Client: The site I want to cover has a tryptophan on a helix, beside a stretch of beta strands. The target is an N-carbamoyl-L-amino acid hydrolase from Gammaproteobacteria, possibly just one domain of it.

Target: MVEAINGARRLNCRFTGEAGHAGTVPMLHRKDALAAAAEWMVQVENLTRQRGGNLVATVGTLRCAPGAVNVIPGEVQLTLDIRARRMRR

Starting antibody Fv: VH: EVQLVESGGNLVQPGGSLRLSCEVSGFLLSNLIISWVRQAPGQGLEWLSIINLSGATIYAESVKDRFTISRPDSKNTLYLQMNSLRAEDTGTYFCARPRSFVLLSFGVWGQGTTVTVSS VL: DIQMTQSPSSLSASVGDRVTITCQASQDTFFGVNWYQQKPGKAPKLLIYGDTKRNTGVSSKFSGSGSGTHFTLTISSLQPEDIATYYCQQSFLPLTSFGGGTKVEIK

This is the structural model for those sequences.
């Protein structure tokens, strides 16, 4: 789930999947919320670096549910702080 | 080349449910990122949801907890289950393919299917 | 969401005219704005992405410009086949949103 709050400066992102046992769910049938969040985070990093200049972006928090080593994550919630730094003119 | 065809639009009462289909041809659905976008009569476009390659989904706040995307492996068809429908959900529903999971530039669209929610 | 305000809401111009449509974002869009053309009864068609890049197969008469919060779509020489409603879109998930549209007609 995506939660956009007034202000592009800080936002919450919710990725929805389906928890399952890591040893039994085949890869093609997975709904892995953490894998999706990782893809999103890497793309944001790359796009920010390509844009260059004074744009900065930070994922400062991430929570993964259920958060067990042997369970496919069914939900990830993260925050993004993104802003254009005003360094000089 | 990728083609998308929506179906399942119908007249439904407030509080009701409806399932839309987006049939994909020319490519395996499991290798595509697909989004749902709607358009109220005579009005603009509203992004609703997206499913990525990992099978995970993101929903717009306006439809979270009421709409669910599913992608069963056997049919190359994406579904949108819509529950607790309201008059405000009336419109034409499109599936569309963005260029990436982060930048929603929709280069491929279906023709749309029309949903009407009224008494 | 980032609110996208298009202007004008409608316009009428002569064949051959240069037409400019504007889109104002409520805050920085960060990664770019897209433009779409939609004819009655049809799905939208992507014209411009990333502010200025033409989608495959799109005529060079369409050009996009702008940055930050102010964006324009220009049709260099309006023809009858360009009668449509045009939409801007802020593309960044999860803030993505569309403008209200600009209906373009021939007088």
């Amino acid at each position: 789930m995506v939660e956009a709050i007034n202000g592009a400066r800080r936002l919450n992102c919710r990725f929805t999947g389906e928890a399952g046992h890591a040893g039994t769910v085949p890869m093609l049938h997975r709904k892995d919320a953490l894998a999706a969040a990782a893809e999103w985070m890497v793309q944001v990093e790359n796009l920010t670096r390509q844009r260059g200049g004074n744009l900065v972006a930070t994922v400062g928090t991430l929570r993964c549910a259920p958060g067990a080593v042997n369970v496919i994550p069914g939900e990830v919630q993260l925050t993004l702080d993104i802003r254009a730094r005003r360094m000089r003119r | 080349e990728v083609q998308l065809v929506e179906s399942g639009g119908n007249l439904v009462q407030p509080g009701g449910s409806l399932r839309l289909s987006c049939e994909v041809s020319g490519f395996l659905l499991s290798n595509l990122i697909i989004s749902w976008v709607r358009q109220a009569p005579g009005q603009g476009l509203e992004w609703l949801s997206i499913i990525n390659l990992s099978g995970a989904t993101i929903y717009a706040e306006s439809v979270k907890d009421r709409f669910t995307i599913s992608r069963p492996d056997s049919k190359n068809t994406l579904y949108l289950q819509m529950n607790s429908l309201r008059a405000e959900d009336t419109g034409t529903y499109f599936c569309a393919r963005p260029r990436s999971f982060v930048l929603l530039s929709f280069g491929v669209w279906g023709q749309g299917t029309t949903v009407t929610v009224s008494s | 969401d980032i609110q996208m305000t298009q202007s004008p809401s409608s316009l009428s111009a002569s064949v051959g005219d240069r037409v400019t449509i504007t889109c104002q974002a409520s805050q920085d869009t960060f990664f770019g704005v897209n433009w779409y053309q939609q004819k009655p009864g049809k799905a939208p068609k992507l014209l411009i992405y990333g502010d200025t890049k033409r989608n495959t197969g799109v005529s060079s008469k369409f050009s996009g410009s702008g940055s930050g919060t102010h964006f324009t779509l220009t049709i260099s020489s309006l023809q009858p086949e360009d009668i449509a409603t045009y939409y801007c879109q802020q593309s960044f998930l999860p803030l993505t949103s569309f403008g209200g549209g600009t209906k373009v007609e021939i007088k």

Consultant: All the structures and outcomes here come from computer predictions, and none has been checked by experiment. Numbering runs sequentially along each chain. Antibody residues are marked VH or VL, and unmarked ones, like that tryptophan, Trp40, are the target's.

Client: The first round is VH N52F + L53R, in CDR-H2. What happens?

Consultant: VH Asn52 rests on Ala36 and hydrogen-bonds to Glu39, while VH Leu53 has no consistent partner. The pair is predicted to boost binding and becomes the current lead. VH Phe52 lies against Phe15, Ala36 and Trp40, and VH Arg53 forms a salt bridge with Glu39. A ring plausibly suits that hydrophobic patch and a positive charge the acid beside it, though their contributions can't be separated.

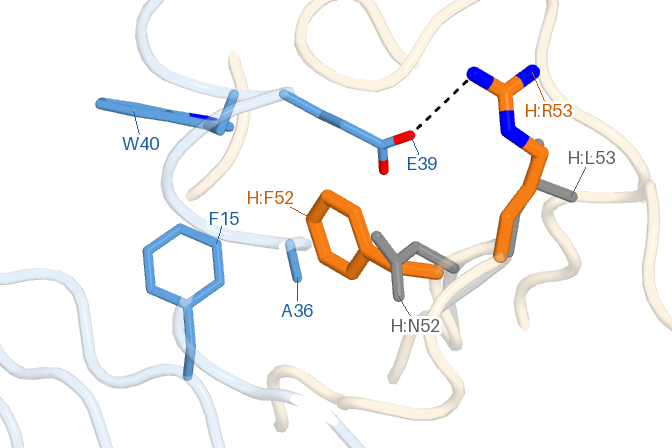
VH N52F + L53R with the target's Phe15, Ala36, Glu39 and Trp40, with old side chains gray, new ones orange and target residues blue. The close-ups each come from a single predicted structure, whose polar contacts are dashed; the text follows the consensus of the predictions, so the two can differ.

Client: What about VH F101L, in CDR-H3?

Consultant: In the current lead, VH Phe101 touches Glu39 and Gln43. Predicted binding stays about level, so the mutation is dropped. Leucine keeps those contacts and adds Trp40, which suggests the ring is dispensable.

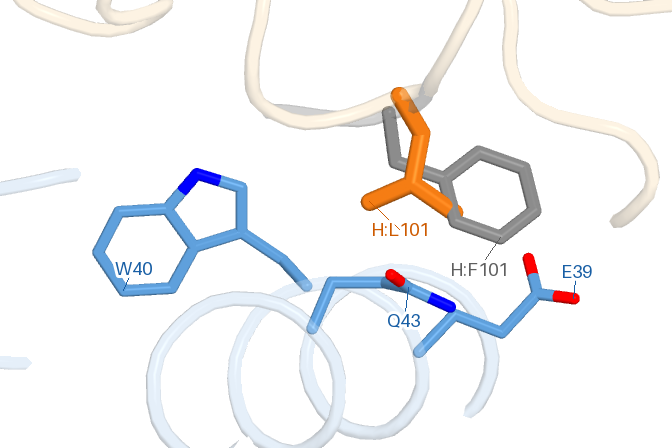
VH F101L beside Glu39, Trp40 and Gln43.

Client: And VH T57S, which removes just a methyl group?

Consultant: VH Thr57 pairs backbone to backbone with Thr16 and makes a further hydrogen bond to that residue's main chain. Serine is predicted to boost binding, and it joins the current lead. The backbone pairing survives, the further bond goes, and VH Tyr59 settles against Thr16. A smaller side chain may let the loop sit more comfortably, but the contacts don't clearly explain the gain.

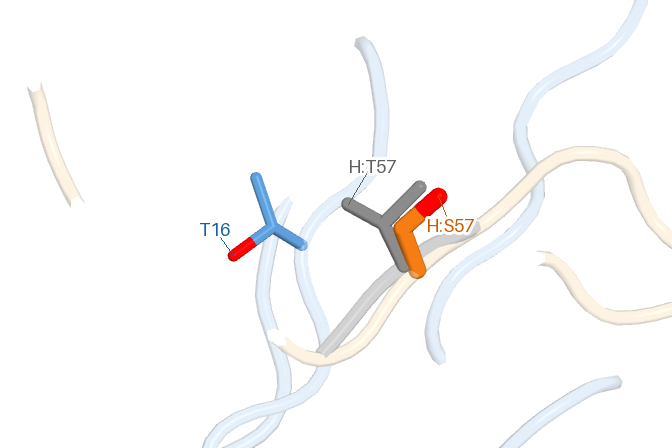
VH T57S next to Thr16.

Client: How does VH A56G + VL L95H fare?

Consultant: VH Ala56 touches Ala33, and VL Leu95, in CDR-L3, touches Arg9 and Leu11. The prediction hardly moves, and neither mutation is kept. The glycine only grazes the target, while VH Ser54 gains contact with Ala35 and a hydrogen bond to Ala36's backbone. The histidine retains only Leu11. Small gains and losses may cancel.

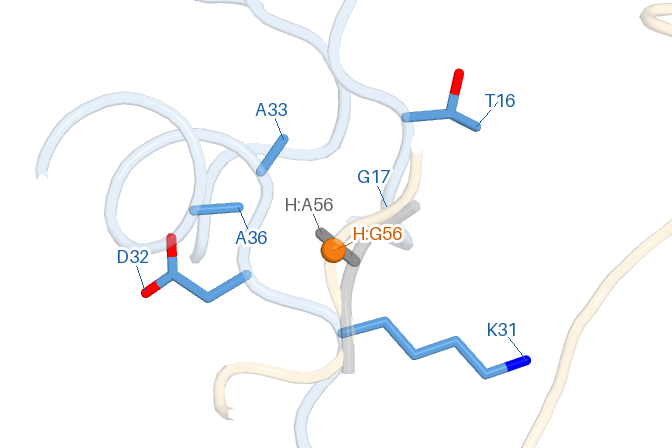
VH A56G among Thr16, Lys31, Asp32, Ala33 and Ala36.

Client: Suppose we make VL F92L, also in CDR-L3?

Consultant: VL Phe92 sits against Trp40, Val44 and Leu80. Leucine leaves predicted binding essentially unchanged and isn't adopted. It merely brushes Leu11, and VL Leu93 loses its backbone hydrogen bond to Trp40. Those contacts look valuable but apparently count for little.

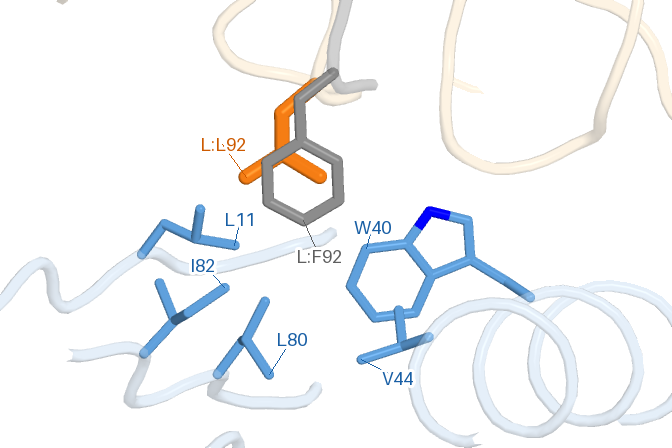
VL F92L with Leu11, Trp40, Val44 and Leu80.

Client: And the combination VL F92L + L95H?

Consultant: That replaces both the ring against Trp40, Val44 and Leu80 and the leucine against Arg9 and Leu11. Binding is predicted to hold steady, so the current lead stands. Both new residues touch Leu11, and VL Gln90 hydrogen-bonds to Arg9, perhaps offsetting the loop's lost bond to Trp40.

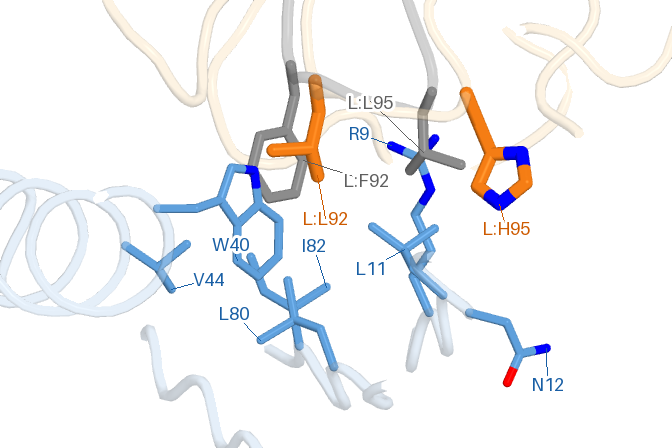
VL F92L + L95H near Arg9, Leu11, Trp40, Val44 and Leu80.

Client: What does VH I58V + VL L95H do?

Consultant: VH Ile58 leans on Phe15, and VL Leu95 on Arg9 and Leu11. There is no appreciable predicted change, and the pair is set aside. Valine touches Cys13 as well as Phe15, and histidine again keeps Leu11. One branched hydrophobic residue seems able to replace another along this strand.

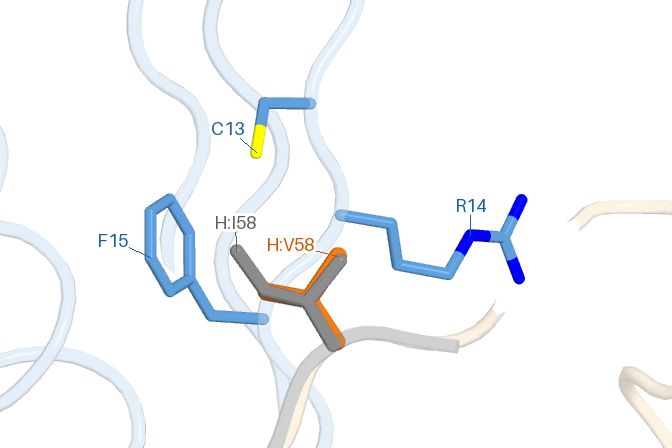
VH I58V beside Cys13, Arg14 and Phe15.

Client: What if VH A56G comes alone?

Consultant: The methyl being removed touches Ala33. Predicted binding is much the same, so alanine stays. Glycine again skims the surface, while VH Ser54 trades close contact with Asp32 for Ala35 and a bond to Ala36's backbone. It looks like an even exchange.

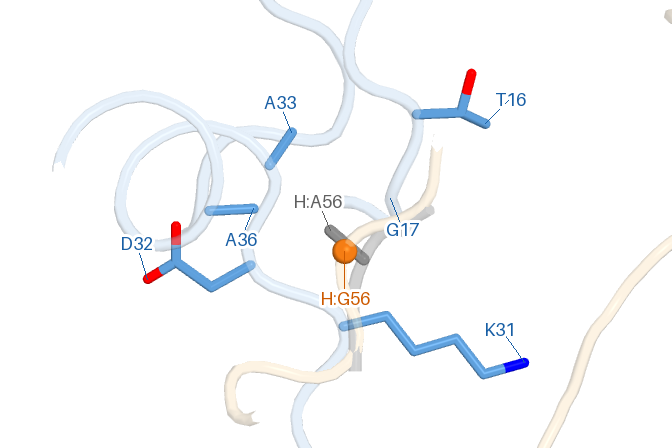
VH A56G with Thr16, Lys31, Asp32, Ala33 and Ala36.

Client: How about VH S54I + VH I58H + VL F92Y + VL L93Y?

Consultant: VH Ser54 hydrogen-bonds to Asp32's backbone, and VH Ile58 touches Phe15. VL Phe92 meets Trp40, Val44 and Leu80, and VL Leu93's backbone bonds to Trp40. The set is predicted to diminish binding sharply and is discarded.

VH Ile54 touches Ala35 and Ala36 but loses the Asp32 bonds, and VH His58 barely reaches Arg14. VL Tyr92 meets Leu11 and Leu80, and VL Tyr93 meets Phe15 and Trp40, while VH Phe52 loses Trp40. Lost anchoring and crowding are both plausible, but no single mutation can be blamed.

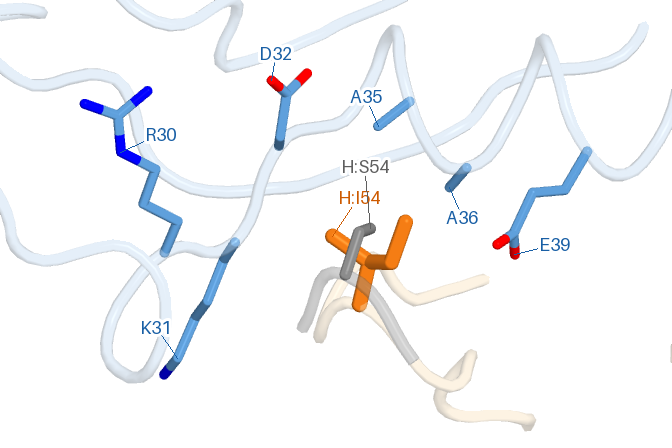
VH S54I near Lys31, Asp32, Ala35, Ala36 and Glu39.

Client: What comes of VH F101S?

Consultant: It removes the ring that touches Glu39 and Gln43. The predicted effect is negligible, and the current lead is unchanged. Serine hardly reaches those residues or Trp40. With phenylalanine, leucine and serine all comparable, this side chain probably contributes little.

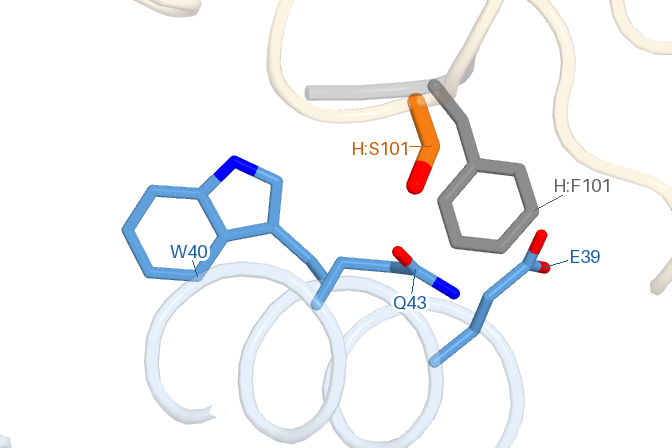
VH F101S beside Glu39, Trp40 and Gln43.

Client: And VH S54T + VL F31Y?

Consultant: VH Ser54 bonds to Asp32's backbone, while VL Phe31, in CDR-L1, lies against Leu47, Thr48, Leu55 and Ile82. The pair is predicted neither to boost nor to diminish binding, and isn't kept. Threonine preserves the Asp32 bonds and touches Ala35 and Ala36. Tyrosine gives up Ile82 but hydrogen-bonds to Thr48. Each seems to conserve the chemistry its position uses.

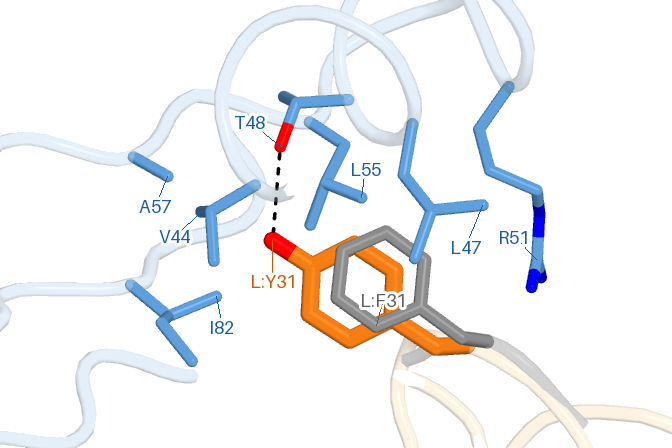
VL F31Y among Val44, Leu47, Thr48, Leu55 and Ile82.

Client: What happens with VH S57R?

Consultant: VH Ser57 pairs with Thr16 through its backbone. A steep drop in binding is predicted, so serine remains. Arginine keeps the pairing but brings a positive charge close to Lys31, while VH Ala56 loses Ala33 and VH Tyr59 loses Thr16. Repulsion and bulk are likely causes, consistent with serine also outdoing the larger threonine.

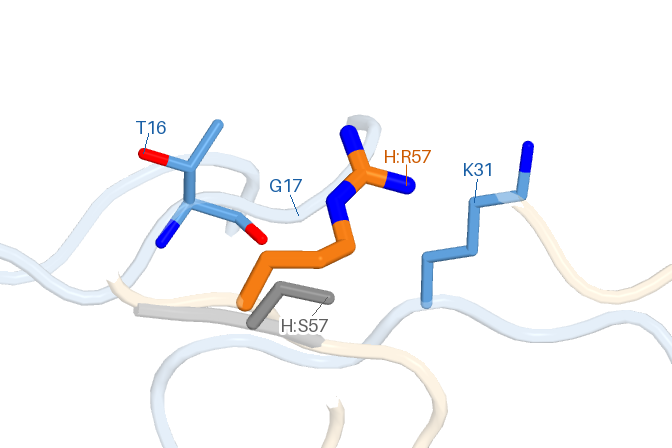
VH S57R near Thr16, Gly17 and Lys31.

Client: And next door, VH A56E?

Consultant: VH Ala56 rests on Ala33. Glutamate is predicted to diminish binding greatly and is rejected. It touches Thr16 and Ala36, but VH Ser54 loses its bonds to Asp32 and VH Phe52 loses Trp40. A new salt bridge from VL Asp51 to Arg51 doesn't make up for it. Since alanine and glycine both fit, a long acidic side chain near Asp32 probably displaces the loop.

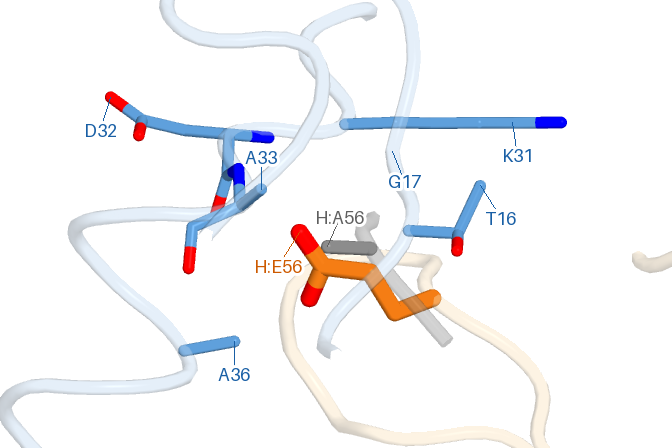
VH A56E among Thr16, Lys31, Asp32, Ala33 and Ala36.

Client: What about VL L95F?

Consultant: VL Leu95 touches Arg9 and Leu11. The prediction is flat, so leucine is retained. Phenylalanine touches only Leu11, which VL Pro94 now loses. The extra bulk seems merely to redistribute contact.

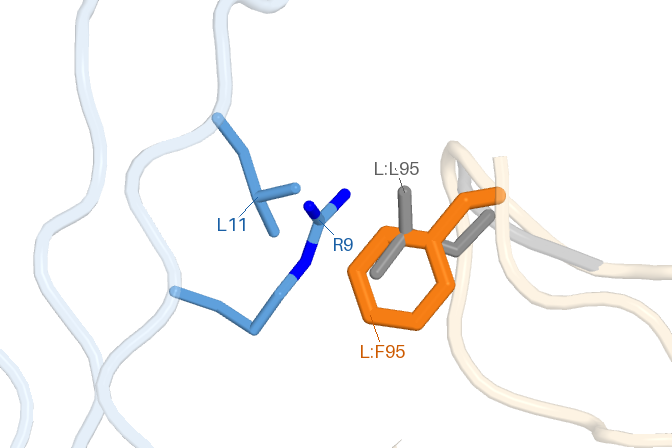
VL L95F beside Arg9 and Leu11.

Client: How does VH A56G + VH F101S + VH V102N + VL F92L turn out?

Consultant: VH Ala56 touches Ala33, and VH Phe101 touches Glu39 and Gln43. VH Val102 lies along Trp40, Gln43, Val44 and Leu47, and VL Phe92 against Trp40, Val44 and Leu80. Together the mutations are predicted to boost binding, and all enter the current lead.

VH Gly56 and VH Ser101 only graze the target, VH Asn102 touches Leu47, and VL Leu92 touches Leu11. VH Phe52 and VH Arg53 now press against Glu39, and VH Ser54 against Ala35, so trimming bulk may let CDR-H2 seat better. The other mutations were each neutral alone, but VH V102N has no solo round, so the gain could come from it or from the combination.

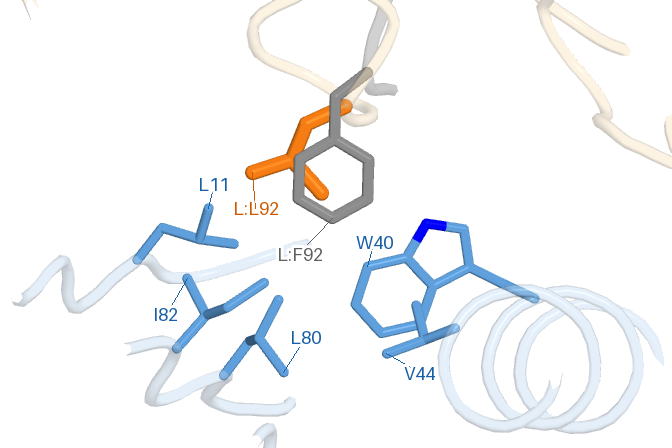
VL F92L with Leu11, Trp40, Val44, Leu80 and Ile82.

Client: What does VH Y59F do?

Consultant: VH Tyr59 touches Thr16. Removing its hydroxyl makes no real difference to predicted binding, and tyrosine stays. Phenylalanine has no lasting contact with the target, so that touch on Thr16 is probably incidental.

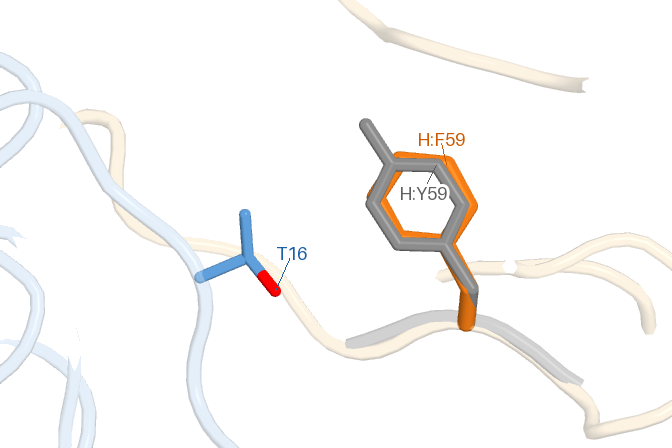
VH Y59F near Thr16.

Client: And VH F52H + N102S?

Consultant: VH Phe52 spans Phe15, Ala36, Glu39 and Trp40, and VH Asn102 touches Leu47. This pair is predicted to diminish binding, so it is left out. Histidine retains only Ala36, serine touches Trp40 instead of Leu47, and VH Arg53 no longer presses on Glu39. A smaller, more polar ring probably covers the hydrophobic patch poorly, though the serine may share responsibility.

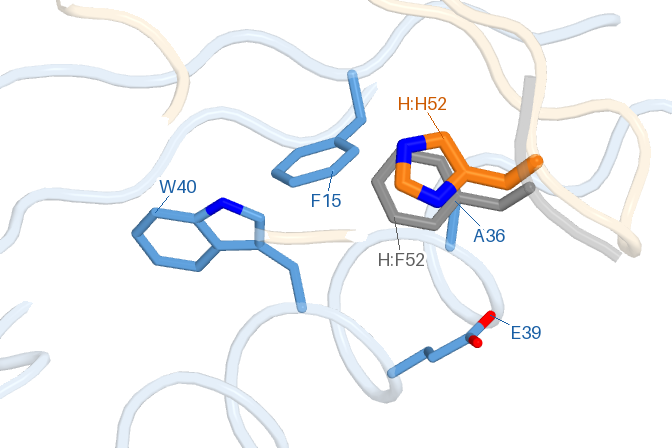
VH F52H with Phe15, Ala36, Glu39 and Trp40.

Client: Which design comes out best overall?

Consultant: The current lead, carrying VH N52F + L53R + A56G + T57S + F101S + V102N and VL F92L. It is predicted to bind far better than the starting antibody, with a confidently modelled interface.

Final design: VH: EVQLVESGGNLVQPGGSLRLSCEVSGFLLSNLIISWVRQAPGQGLEWLSIIFRSGGSIYAESVKDRFTISRPDSKNTLYLQMNSLRAEDTGTYFCARPRSSNLLSFGVWGQGTTVTVSS VL: DIQMTQSPSSLSASVGDRVTITCQASQDTFFGVNWYQQKPGKAPKLLIYGDTKRNTGVSSKFSGSGSGTHFTLTISSLQPEDIATYYCQQSLLPLTSFGGGTKVEIK

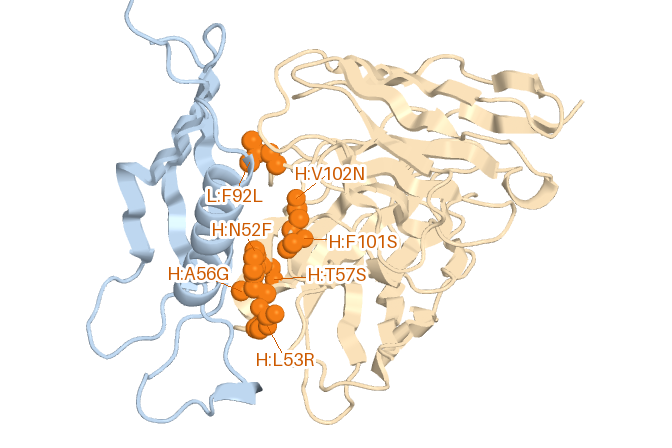
The whole final complex, with the target pale blue, the binder pale orange and side chains that differ from the start as orange spheres.

Client: So what does this target want from a binder?

Consultant: The predictions favor a snug CDR-H2. That means a hydrophobic ring at VH 52 over Phe15, Ala36 and Trp40, with arginine at VH 53 beside Glu39, although the final model shows close contact and a backbone hydrogen bond there rather than the earlier salt bridge. Serine or threonine at VH 54 holds Asp32's backbone. Glycine or alanine suits VH 56, serine suits VH 57 as it pairs with Thr16, and a branched hydrophobic residue at VH 58 covers Cys13 and Phe15.

VL Phe30 and VL Phe31 cover the hydrophobic surface around Leu47, Leu55 and Ile82, though no round tests doing without a ring at either. VH 101, VL 92 and VL 95 tolerate variety, and lighter side chains at VH 101, VH 102 and VL 92 are favored as part of a combination.

The predictions argue most clearly against glutamate at VH 56, near Asp32, and arginine at VH 57, near Lys31. More tentatively, they discourage changes that cost the backbone bonds to Asp32 or pull VH Phe52 away from Trp40.